# Fitting a minibinder to a Sphingomonas DUF6894 protein

The site on this target, a DUF6894 domain-containing protein from Sphingomonas, poses a problem of mixed chemistry. Aromatic and aliphatic side chains from a helix and nearby strands lie beside loops rich in aspartate and glutamate. Covering the nonpolar groups is generally favorable, whereas taking water away from the charged ones carries a cost.

Target sequence: MSIFYFNLSDHTVDPDDEGTELQSVAEARAQAIMFAGNYLGDNPDLLDEGATFKVQVTDADRKPLFSVVITIDEAGPI

The starting binder, a helical design of 86 residues: QEEEEEEEEEEFLLKLIEIIFEALKRAERAELSEEEMERFLEVMQYLINYLVERARNFGFSVRGALFQLKMYFRFVKRRLRRRQQQ

Computed backbone of the complex, before any changes:
Amino acid sequence: MSIFYFNLSDHTVDPDDEGTELQSVAEARAQAIMFAGNYLGDNPDLLDEGATFKVQVTDADRKPLFSVVITIDEAGPI
Amino acid sequence: QEEEEEEEEEEFLLKLIEIIFEALKRAERAELSEEEMERFLEVMQYLINYLVERARNFGFSVRGALFQLKMYFRFVKRRLRRRQQQ
């Protein structure tokens, strides 16, 4: 069991002050992916106006492990 | 006997998590005063803290559901507070 921090950003930054005790990095990854997907599905306007939705996951020492990043890549004219 | 008690507690915790999810969704649609909103958020935070303590030794089903609730609560808090400040 380890503490992981889930720092959120969309239009503003929401640092995780509490953390969550999970069994492994693999569990933290699965949870971050599930949350991001479910939340986007419930809030499809989250990425309006070129916004980026990001869940950054760190270990107990606040060292970054990975991020889930969701954005719309506009094709543009060229 | 111990397995039955654990299963009953697991079911209770999952049900409570669901109730809190529904309460949060209703609060987003409600017109709450600043005082009502802050009191509501305090109660929800208290219940979530209780769940975190009770769920420490449960499997992925309970801990996963609780994680999703905690993340959702952070977003609802931000939305409700932004609405109050306009």
């Amino acid at each position: 069991m380890s503490i992981f921090y889930f720092n959120l950003s969309d239009h503003t930054v929401d640092p995780d002050d509490e953390g969550t005790e999970l069994q492994s990095v693999a569990e933290a990854r699965a949870q971050a992916i599930m949350f991001a997907g479910n939340y986007l599905g419930d809030n499809p306007d989250l990425l309006d106006e070129g916004a980026t939705f990001k869940v950054q996951v760190t270990d107990a020492d606040r060292k970054p492990l990975f991020s889930v990043v969701i954005t719309i890549d506009e094709a543009g004219p060229i | 006997q111990e397995e039955e008690e654990e299963e009953e507690e697991e079911e209770f915790l999952l049900k409570l998590i669901e109730i809190i999810f529904e309460a949060l969704k209703r609060a987003e649609r409600a017109e709450l005063s600043e005082e009502e909103m802050e009191r509501f958020l305090e109660v929800m935070q208290y219940l979530i803290n209780y769940l975190v303590e009770r769920a420490r030794n449960f499997g992925f089903s309970v801990r996963g559901a609780l994680f999703q609730l905690k993340m959702y609560f952070r977003f609802v808090k931000r939305r409700l507070r932004r609405r109050q400040q306009q």

All structures and outcomes here are computed, so each verdict rests on prediction and not on experiment. Each variant is made from the running best and compared with it, beginning with the starting binder.

## Variant 1

Q: Is glutamine in place of the binder's Arg79 likely to improve, impair or maintain binding?

A: It likely maintains binding. Arg79, in helix 3, hydrogen bonds to target Tyr39, while glutamine finds no lasting partner. The salt bridge from binder Lys70 to target Glu18 also disappears, so neither interaction seems essential in this setting. The starting binder remains the running best.

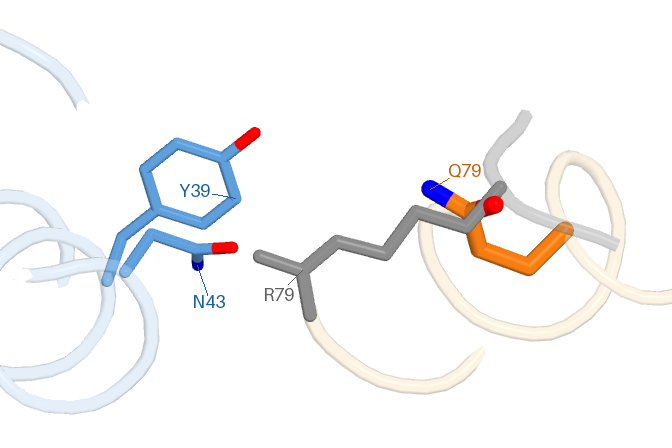
Glutamine (orange) in place of Arg79 (gray), with target Tyr39 and Asn43 in blue. Throughout, dashed lines are the polar contacts of just the one model drawn; a bond that most other predictions lack is treated as absent in the text.

## Variant 2

Q: Is alanine in place of the binder's Phe75 predicted to be deleterious to binding?

A: No, it is predicted to be highly advantageous. From helix 3, Phe75 rests against target Leu8, Phe35, Tyr39 and Phe53. Alanine keeps only Phe35 and Tyr39, but its backbone now hydrogen bonds to that tyrosine. Helix 1 also joins in: binder Lys25 meets target Asp42, and binder Glu28 hydrogen bonds to target Tyr39 and Asn43. Salt bridges to target Glu27 and Asp14, from binder Arg63 and Arg78 respectively, are lost.

The bulky ring may hold the binder away from the target helix, whereas a methyl group lets it settle closer. This variant becomes the running best.

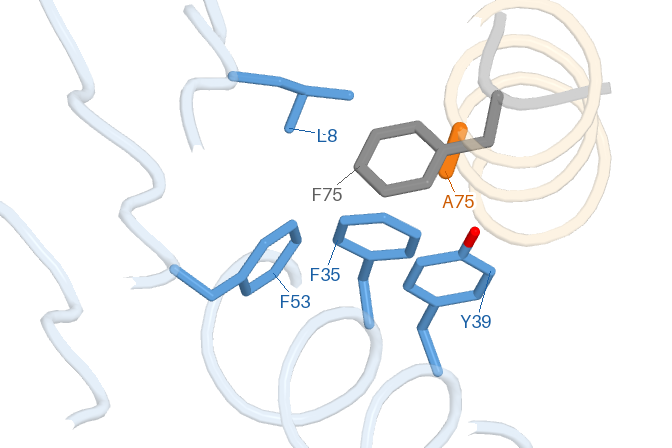
Alanine in place of Phe75, with target Leu8, Phe35, Tyr39 and Phe53.

## Variant 3

Q: With methionine in place of Phe60 and serine in place of Ala75, is the binder expected to be stronger or weaker than the running best?

A: It is expected to be much weaker. In the binder's loop, methionine touches target Glu27 just as phenylalanine does. Serine keeps contact with target Tyr39 but loses target Phe35 and the backbone hydrogen bond. The helix 1 contacts vanish too, although binder Arg78 regains its salt bridge to target Asp14.

A hydroxyl may be poorly suited to this aromatic patch, but neither mutation is tested alone. Both are discarded.

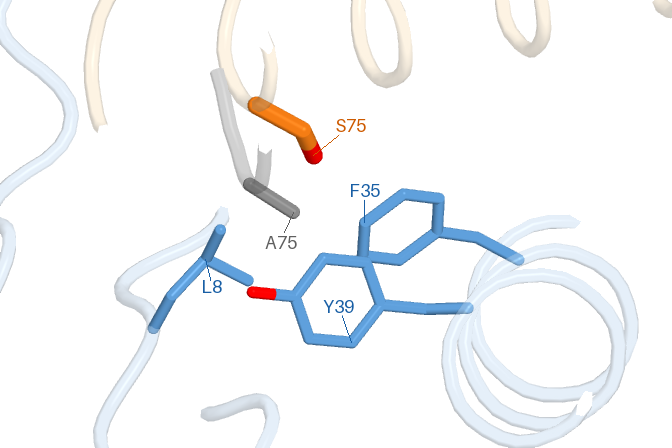
Serine in place of Ala75, with target Leu8, Phe35 and Tyr39.

## Variant 4

Q: What consequence does tyrosine in place of the binder's Phe67 have for predicted binding?

A: Predicted binding becomes far weaker. Phe67, in helix 3, lies against target Phe6, Thr20 and Gln31, and tyrosine retains only Thr20. The added hydroxyl probably lacks room or a suitable partner, displacing the ring. The running best keeps phenylalanine.

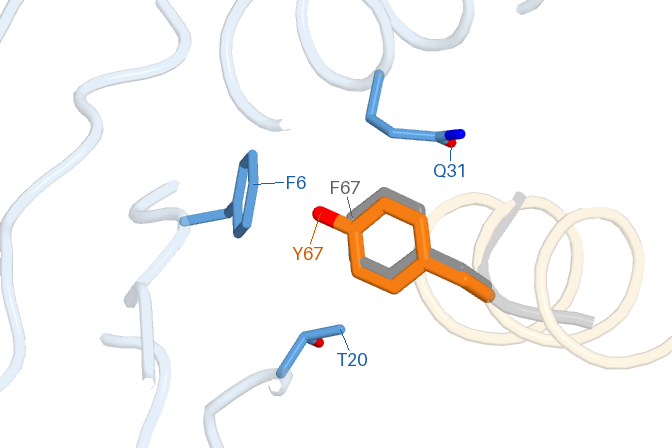
Tyrosine in place of Phe67, with target Phe6, Thr20 and Gln31.

## Variant 5

Q: Are leucine in place of the binder's Glu28 and lysine in place of its Arg78 likely to improve, impair or maintain binding?

A: They likely improve it. Leucine, in helix 1, gives up the hydrogen bonds to target Tyr39 and Asn43 and only grazes those residues. Lysine, in helix 3, preserves arginine's salt bridge to target Asp10 and hydrogen bonds to target Thr12, and leans on these residues instead of target Asp14. Binder Arg79 and Arg82 lose contacts.

The contacts do not readily explain the gain. Removing a negative charge near an acidic target may help, but the effects of the mutations cannot be separated. Both enter the running best.

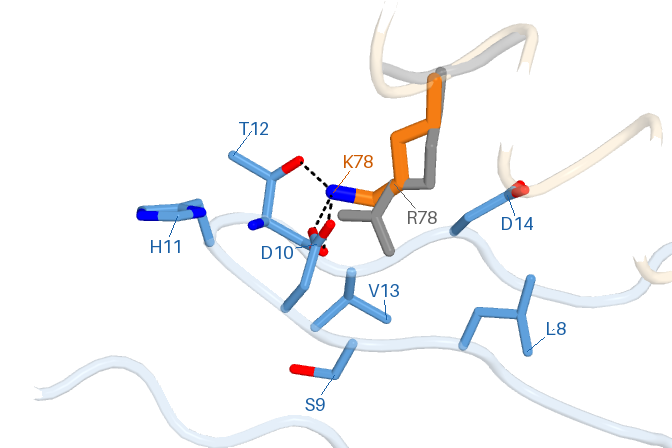
Lysine in place of Arg78, with target residues including Asp10, Thr12 and Asp14.

## Variant 6

Q: Are arginine in place of the binder's Lys25 and asparagine in place of its Arg63 predicted to be deleterious?

A: No, the pair is predicted to be neutral. Arginine reproduces lysine's packing and salt bridge with target Asp42, as befits another long, positive side chain. Position 63, in helix 3, has no persistent target contact before or after. Binder Phe60 parts from target Gln23 at no evident cost. The running best is unchanged.

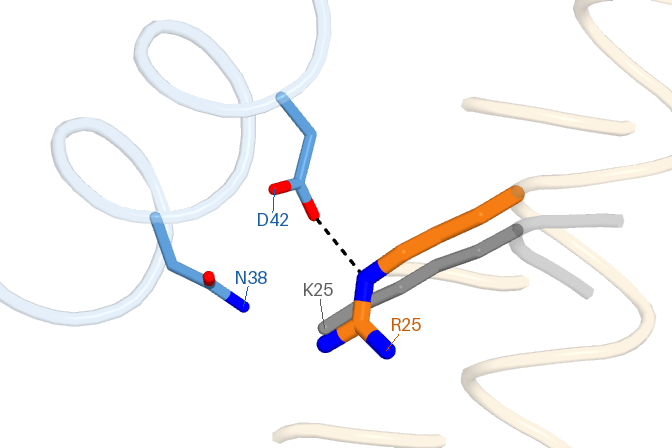
Arginine in place of Lys25, with target Asn38 and Asp42.

## Variant 7

Q: With only asparagine in place of Arg63, is the binder expected to be stronger or weaker than the running best?

A: Neither; it is expected to be about on par. Neither side chain holds on to the target, and binder Phe60 again leaves target Gln23. This suggests that the previous result does not conceal opposing effects. Arg63 stays.

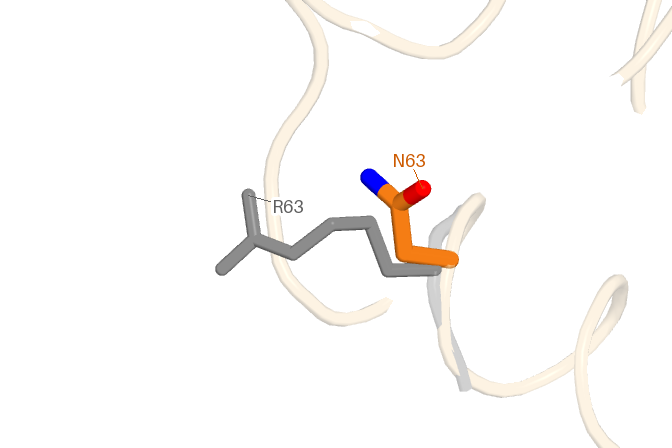
Asparagine in place of Arg63, with no target residue near enough to be drawn.

## Variant 8

Q: What happens to predicted binding when the binder has arginine in place of Lys25, leucine in place of Phe67 and proline in place of Lys78?

A: Predicted binding becomes weaker. Arginine keeps the salt bridge to target Asp42, and leucine covers target Phe6, Thr20 and Gln31 as phenylalanine does. Proline, however, loses lysine's hold on target Asp10 and Thr12. Among other shifts, binder Arg74 loses its salt bridge to target Asp16.

Proline is the likeliest cause, since it removes a charge and tends to disrupt helices, though it is not tested alone. The variant is set aside.

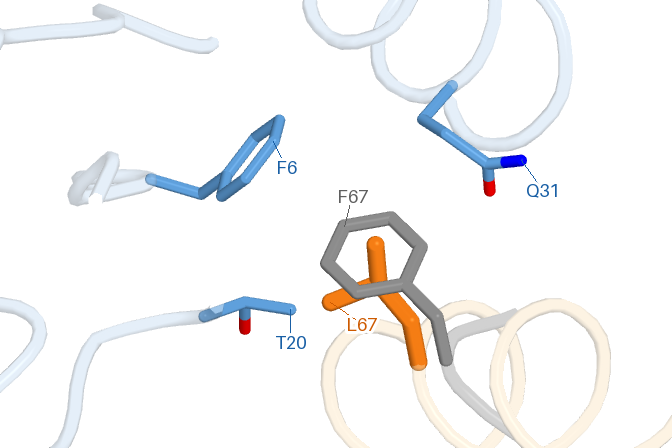
Leucine in place of Phe67, with target Phe6, Thr20 and Gln31.

## Variant 9

Q: In the binder, are proline in place of Gly64, leucine in place of Phe67 and leucine in place of Met71 likely to improve, impair or maintain binding?

A: They likely improve it. All lie in helix 3. Proline, like glycine, merely brushes target Gln31. Leu67 keeps target Phe6, Thr20 and Gln31 and adds Leu22, while Leu71 keeps target Phe6 and Phe35 but lets go of Leu8. Binder Arg79 gains a hydrogen bond to target Asn43, and binder Ala75 loses its backbone bond to target Tyr39.

The leucines may fit the nonpolar surface more snugly, and proline may stiffen the early part of the helix, but the credit belongs to the set. All three pass into the running best.

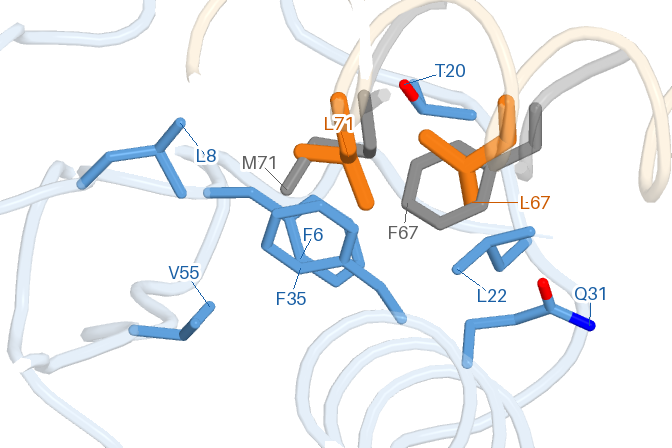
Leucines in place of Phe67 and Met71, with target residues including Phe6, Leu8, Leu22 and Phe35.

## Variant 10

Q: Is proline in place of the binder's Leu71 predicted to be deleterious to binding?

A: Yes, it is predicted to be severely deleterious. Leucine spans target Phe6 and Phe35, whereas proline reaches only Phe35, and binder Arg79 slips off target Leu46. New polar contacts from binder Arg63 and Ala75 do not compensate. Lacking a backbone amide hydrogen, proline probably distorts the middle of the helix as well as covering less surface. Leu71 is retained.

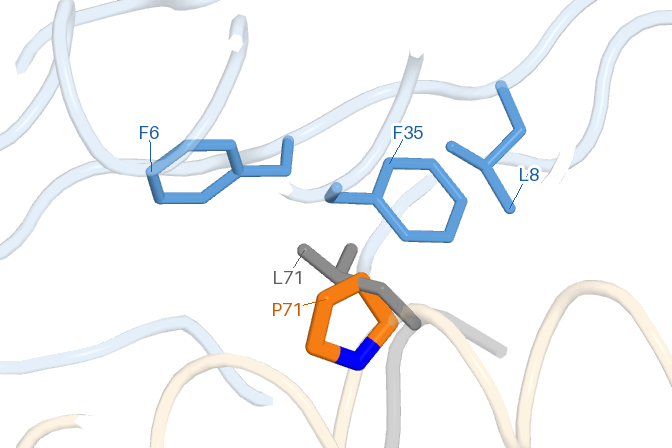
Proline in place of Leu71, with target Phe6, Leu8 and Phe35.

## Variant 11

Q: With lysine in place of both Tyr72 and Arg82, is the binder expected to be stronger or weaker than the running best?

A: It is expected to be weaker. Tyr72, in helix 3, lies against target Phe35, Tyr39 and Asp42 and hydrogen bonds to the aspartate. Lysine forms a salt bridge there but loses Phe35. Farther along the helix, Arg82 touches target His11 and pairs with target Glu49, while its replacement only hydrogen bonds to His11.

The lost aromatic packing, the lost ion pair or both could be responsible. Neither mutation is kept.

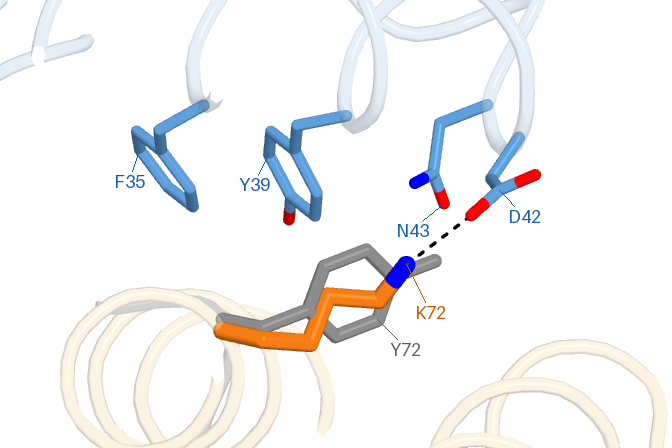
Lysine in place of Tyr72, with target Phe35, Tyr39, Asp42 and Asn43.

## Variant 12

Q: What consequence does arginine in place of the binder's Lys25 have on its own?

A: Essentially none; predicted binding is about the same. Either residue sits against target Asp42 and forms a salt bridge, so the site appears to accept both forms of positive charge. The hydrogen bond from binder Arg79 to target Asn43 drops out without apparent penalty. The running best keeps lysine.

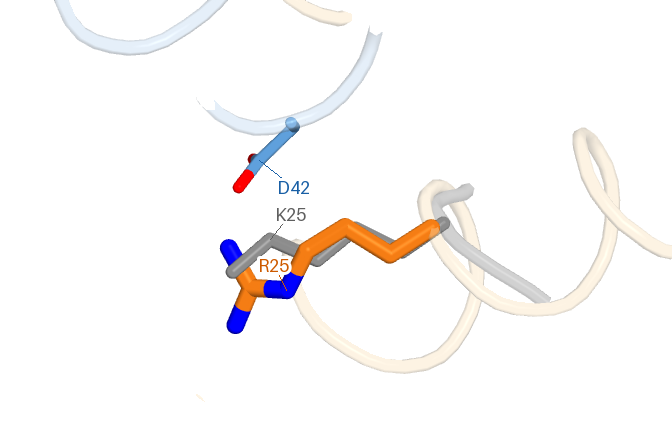
Arginine in place of Lys25, with target Asp42.

## Variant 13

Q: In the binder, are arginine in place of Lys25, glycine in place of Val76 and glutamine in place of Arg79 likely to improve, impair or maintain binding?

A: They likely impair it. Arg25 still pairs with target Asp42, and position 76, in helix 3, only skims target Tyr39 either way. Glutamine exchanges arginine's hydrogen bond to target Asn43, salt bridge to Asp45 and packing against Leu46 for a hydrogen bond to target Tyr39.

The same glutamine is neutral in the starting binder, but Arg79 now has more to lose. Glycine may also loosen the helix, so the cause remains uncertain. The running best stands.

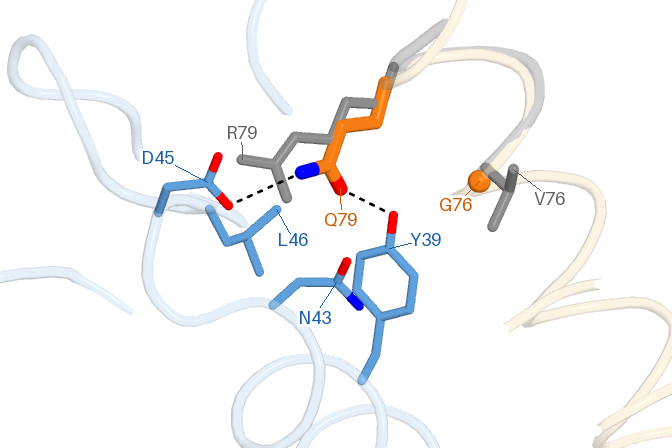
Glutamine in place of Arg79 and glycine in place of Val76, with target Tyr39, Asn43, Asp45 and Leu46.

## Variant 14

Q: Are tyrosine in place of the binder's Arg74 and arginine in place of its Lys78 predicted to be deleterious?

A: Yes, and the predicted loss is large. From helix 3, Arg74 forms salt bridges with target Asp14 and Asp16, hydrogen bonds to the target backbone at Phe6 and Asp14, and rests on target Leu8. Tyrosine manages only a glancing contact with Leu8. Arg78 meanwhile loses lysine's bonds to target Asp10 and Thr12.

Arginine at 78 makes those bonds in earlier designs, which suggests, without proving, that removing Arg74 unsettles the grip on the whole acidic loop. Both mutations are dropped.

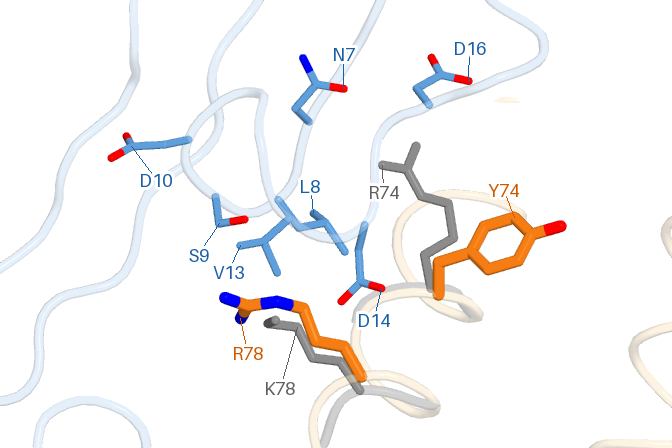
Tyrosine in place of Arg74 and arginine in place of Lys78, with target residues including Leu8, Asp10, Asp14 and Asp16.

## Variant 15

Q: With alanine in place of Lys15, arginine in place of Lys25 and tyrosine in place of Arg54, is the binder expected to be stronger or weaker?

A: Neither; it is modelled as roughly level with the running best. Binder positions 15, in helix 1, and 54, in helix 2, do not engage the target before or after, and Arg25 preserves the pairing with target Asp42. None of these mutations is carried forward.

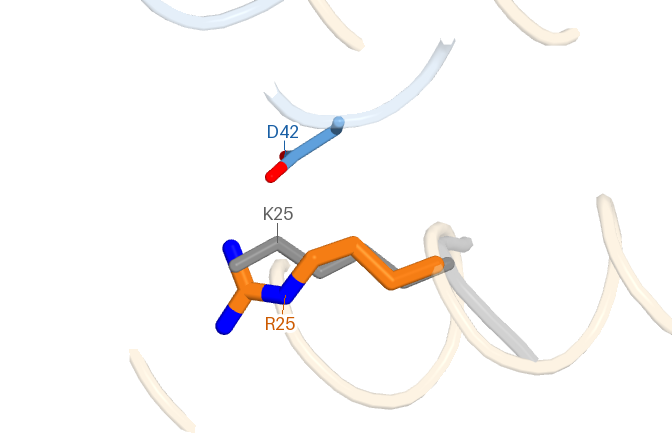
Arginine in place of Lys25, beside target Asp42.

## Variant 16

Q: What consequence do lysine in place of the binder's Tyr72 and isoleucine in place of its Ala75 have for predicted binding?

A: Predicted binding becomes much weaker. Lysine pairs with target Asp42 but abandons target Phe35 and Tyr39. Isoleucine keeps alanine's partners and reaches target Leu8, while binder Lys25 stops packing against target Asp42.

The drop exceeds that of variant 11, which shares Lys72. This fits the idea that bulk at 75 props the partners apart, although isoleucine is not tested alone. The running best is unchanged.

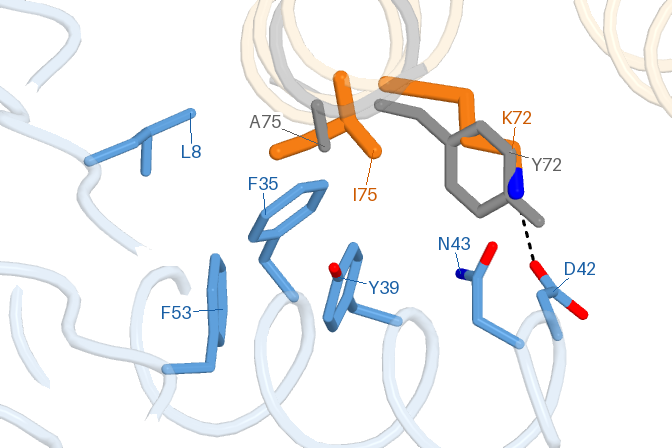
Isoleucine in place of Ala75 and lysine in place of Tyr72, with target residues including Leu8, Phe35, Tyr39 and Asp42.

## Variant 17

Q: Are asparagine in place of the binder's Glu2 and arginine in place of its Leu16 likely to improve, impair or maintain binding?

A: They likely maintain it. Both positions are in helix 1, and neither has a stable target contact before or after. Making the binder more positive at these positions brings no evident benefit, and the mutations are not kept.

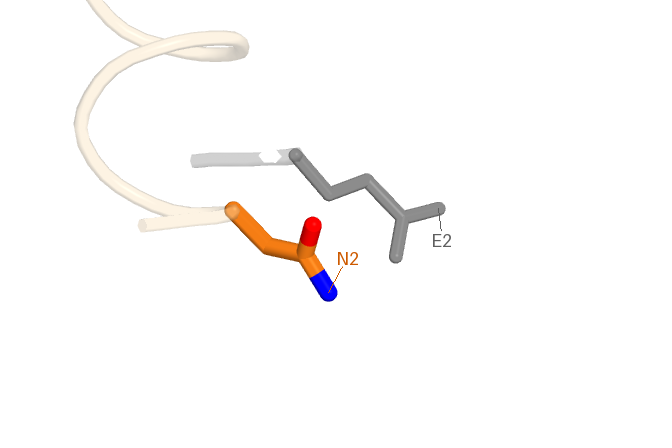
Asparagine in place of Glu2, with no target residue close enough to show.

## What the target wants from a binder

The overall best is variant 9, predicted to bind far better than the starting design. It carries Leu28, Pro64, Leu67, Leu71, Ala75 and Lys78, and its interface is modelled with confidence.

Final sequence: QEEEEEEEEEEFLLKLIEIIFEALKRALRAELSEEEMERFLEVMQYLINYLVERARNFGFSVRPALLQLKLYFRAVKKRLRRRQQQ

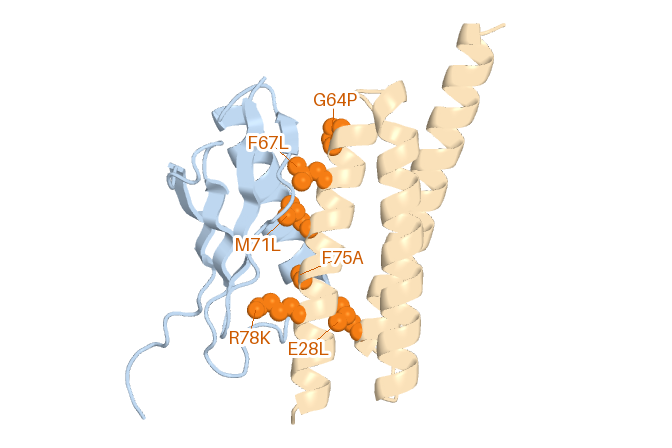
The final complex, with the target in pale blue, the binder in pale orange and side chains that differ from the start as orange spheres.

The predictions favor an interface carried by helix 3, with a compact nonpolar center. Binder Leu67 and Leu71 cover the surface around target Phe6, binder Tyr72 lies against target Phe35 and Tyr39, and binder Gln68 hydrogen bonds to the target helix. Binder position 75 does best small and nonpolar: alanine there is the only gain traced to a single mutation.

Around that center, the predictions favor positive side chains that reach particular target acids. Binder Arg74 meets target Asp14 and Asp16, and binder Lys78 meets target Asp10. Binder Lys70, Arg79 and Arg82 pair with target Glu18, Asp45 and Glu49 respectively, and either lysine or arginine at binder position 25 serves target Asp42.

They argue most directly against tyrosine at binder position 67 and proline at 71. With less certainty, because the mutations come in combinations, they also disfavor serine or isoleucine at 75, lysine at 72, glycine at 76, proline at 78 and the loss of Arg74.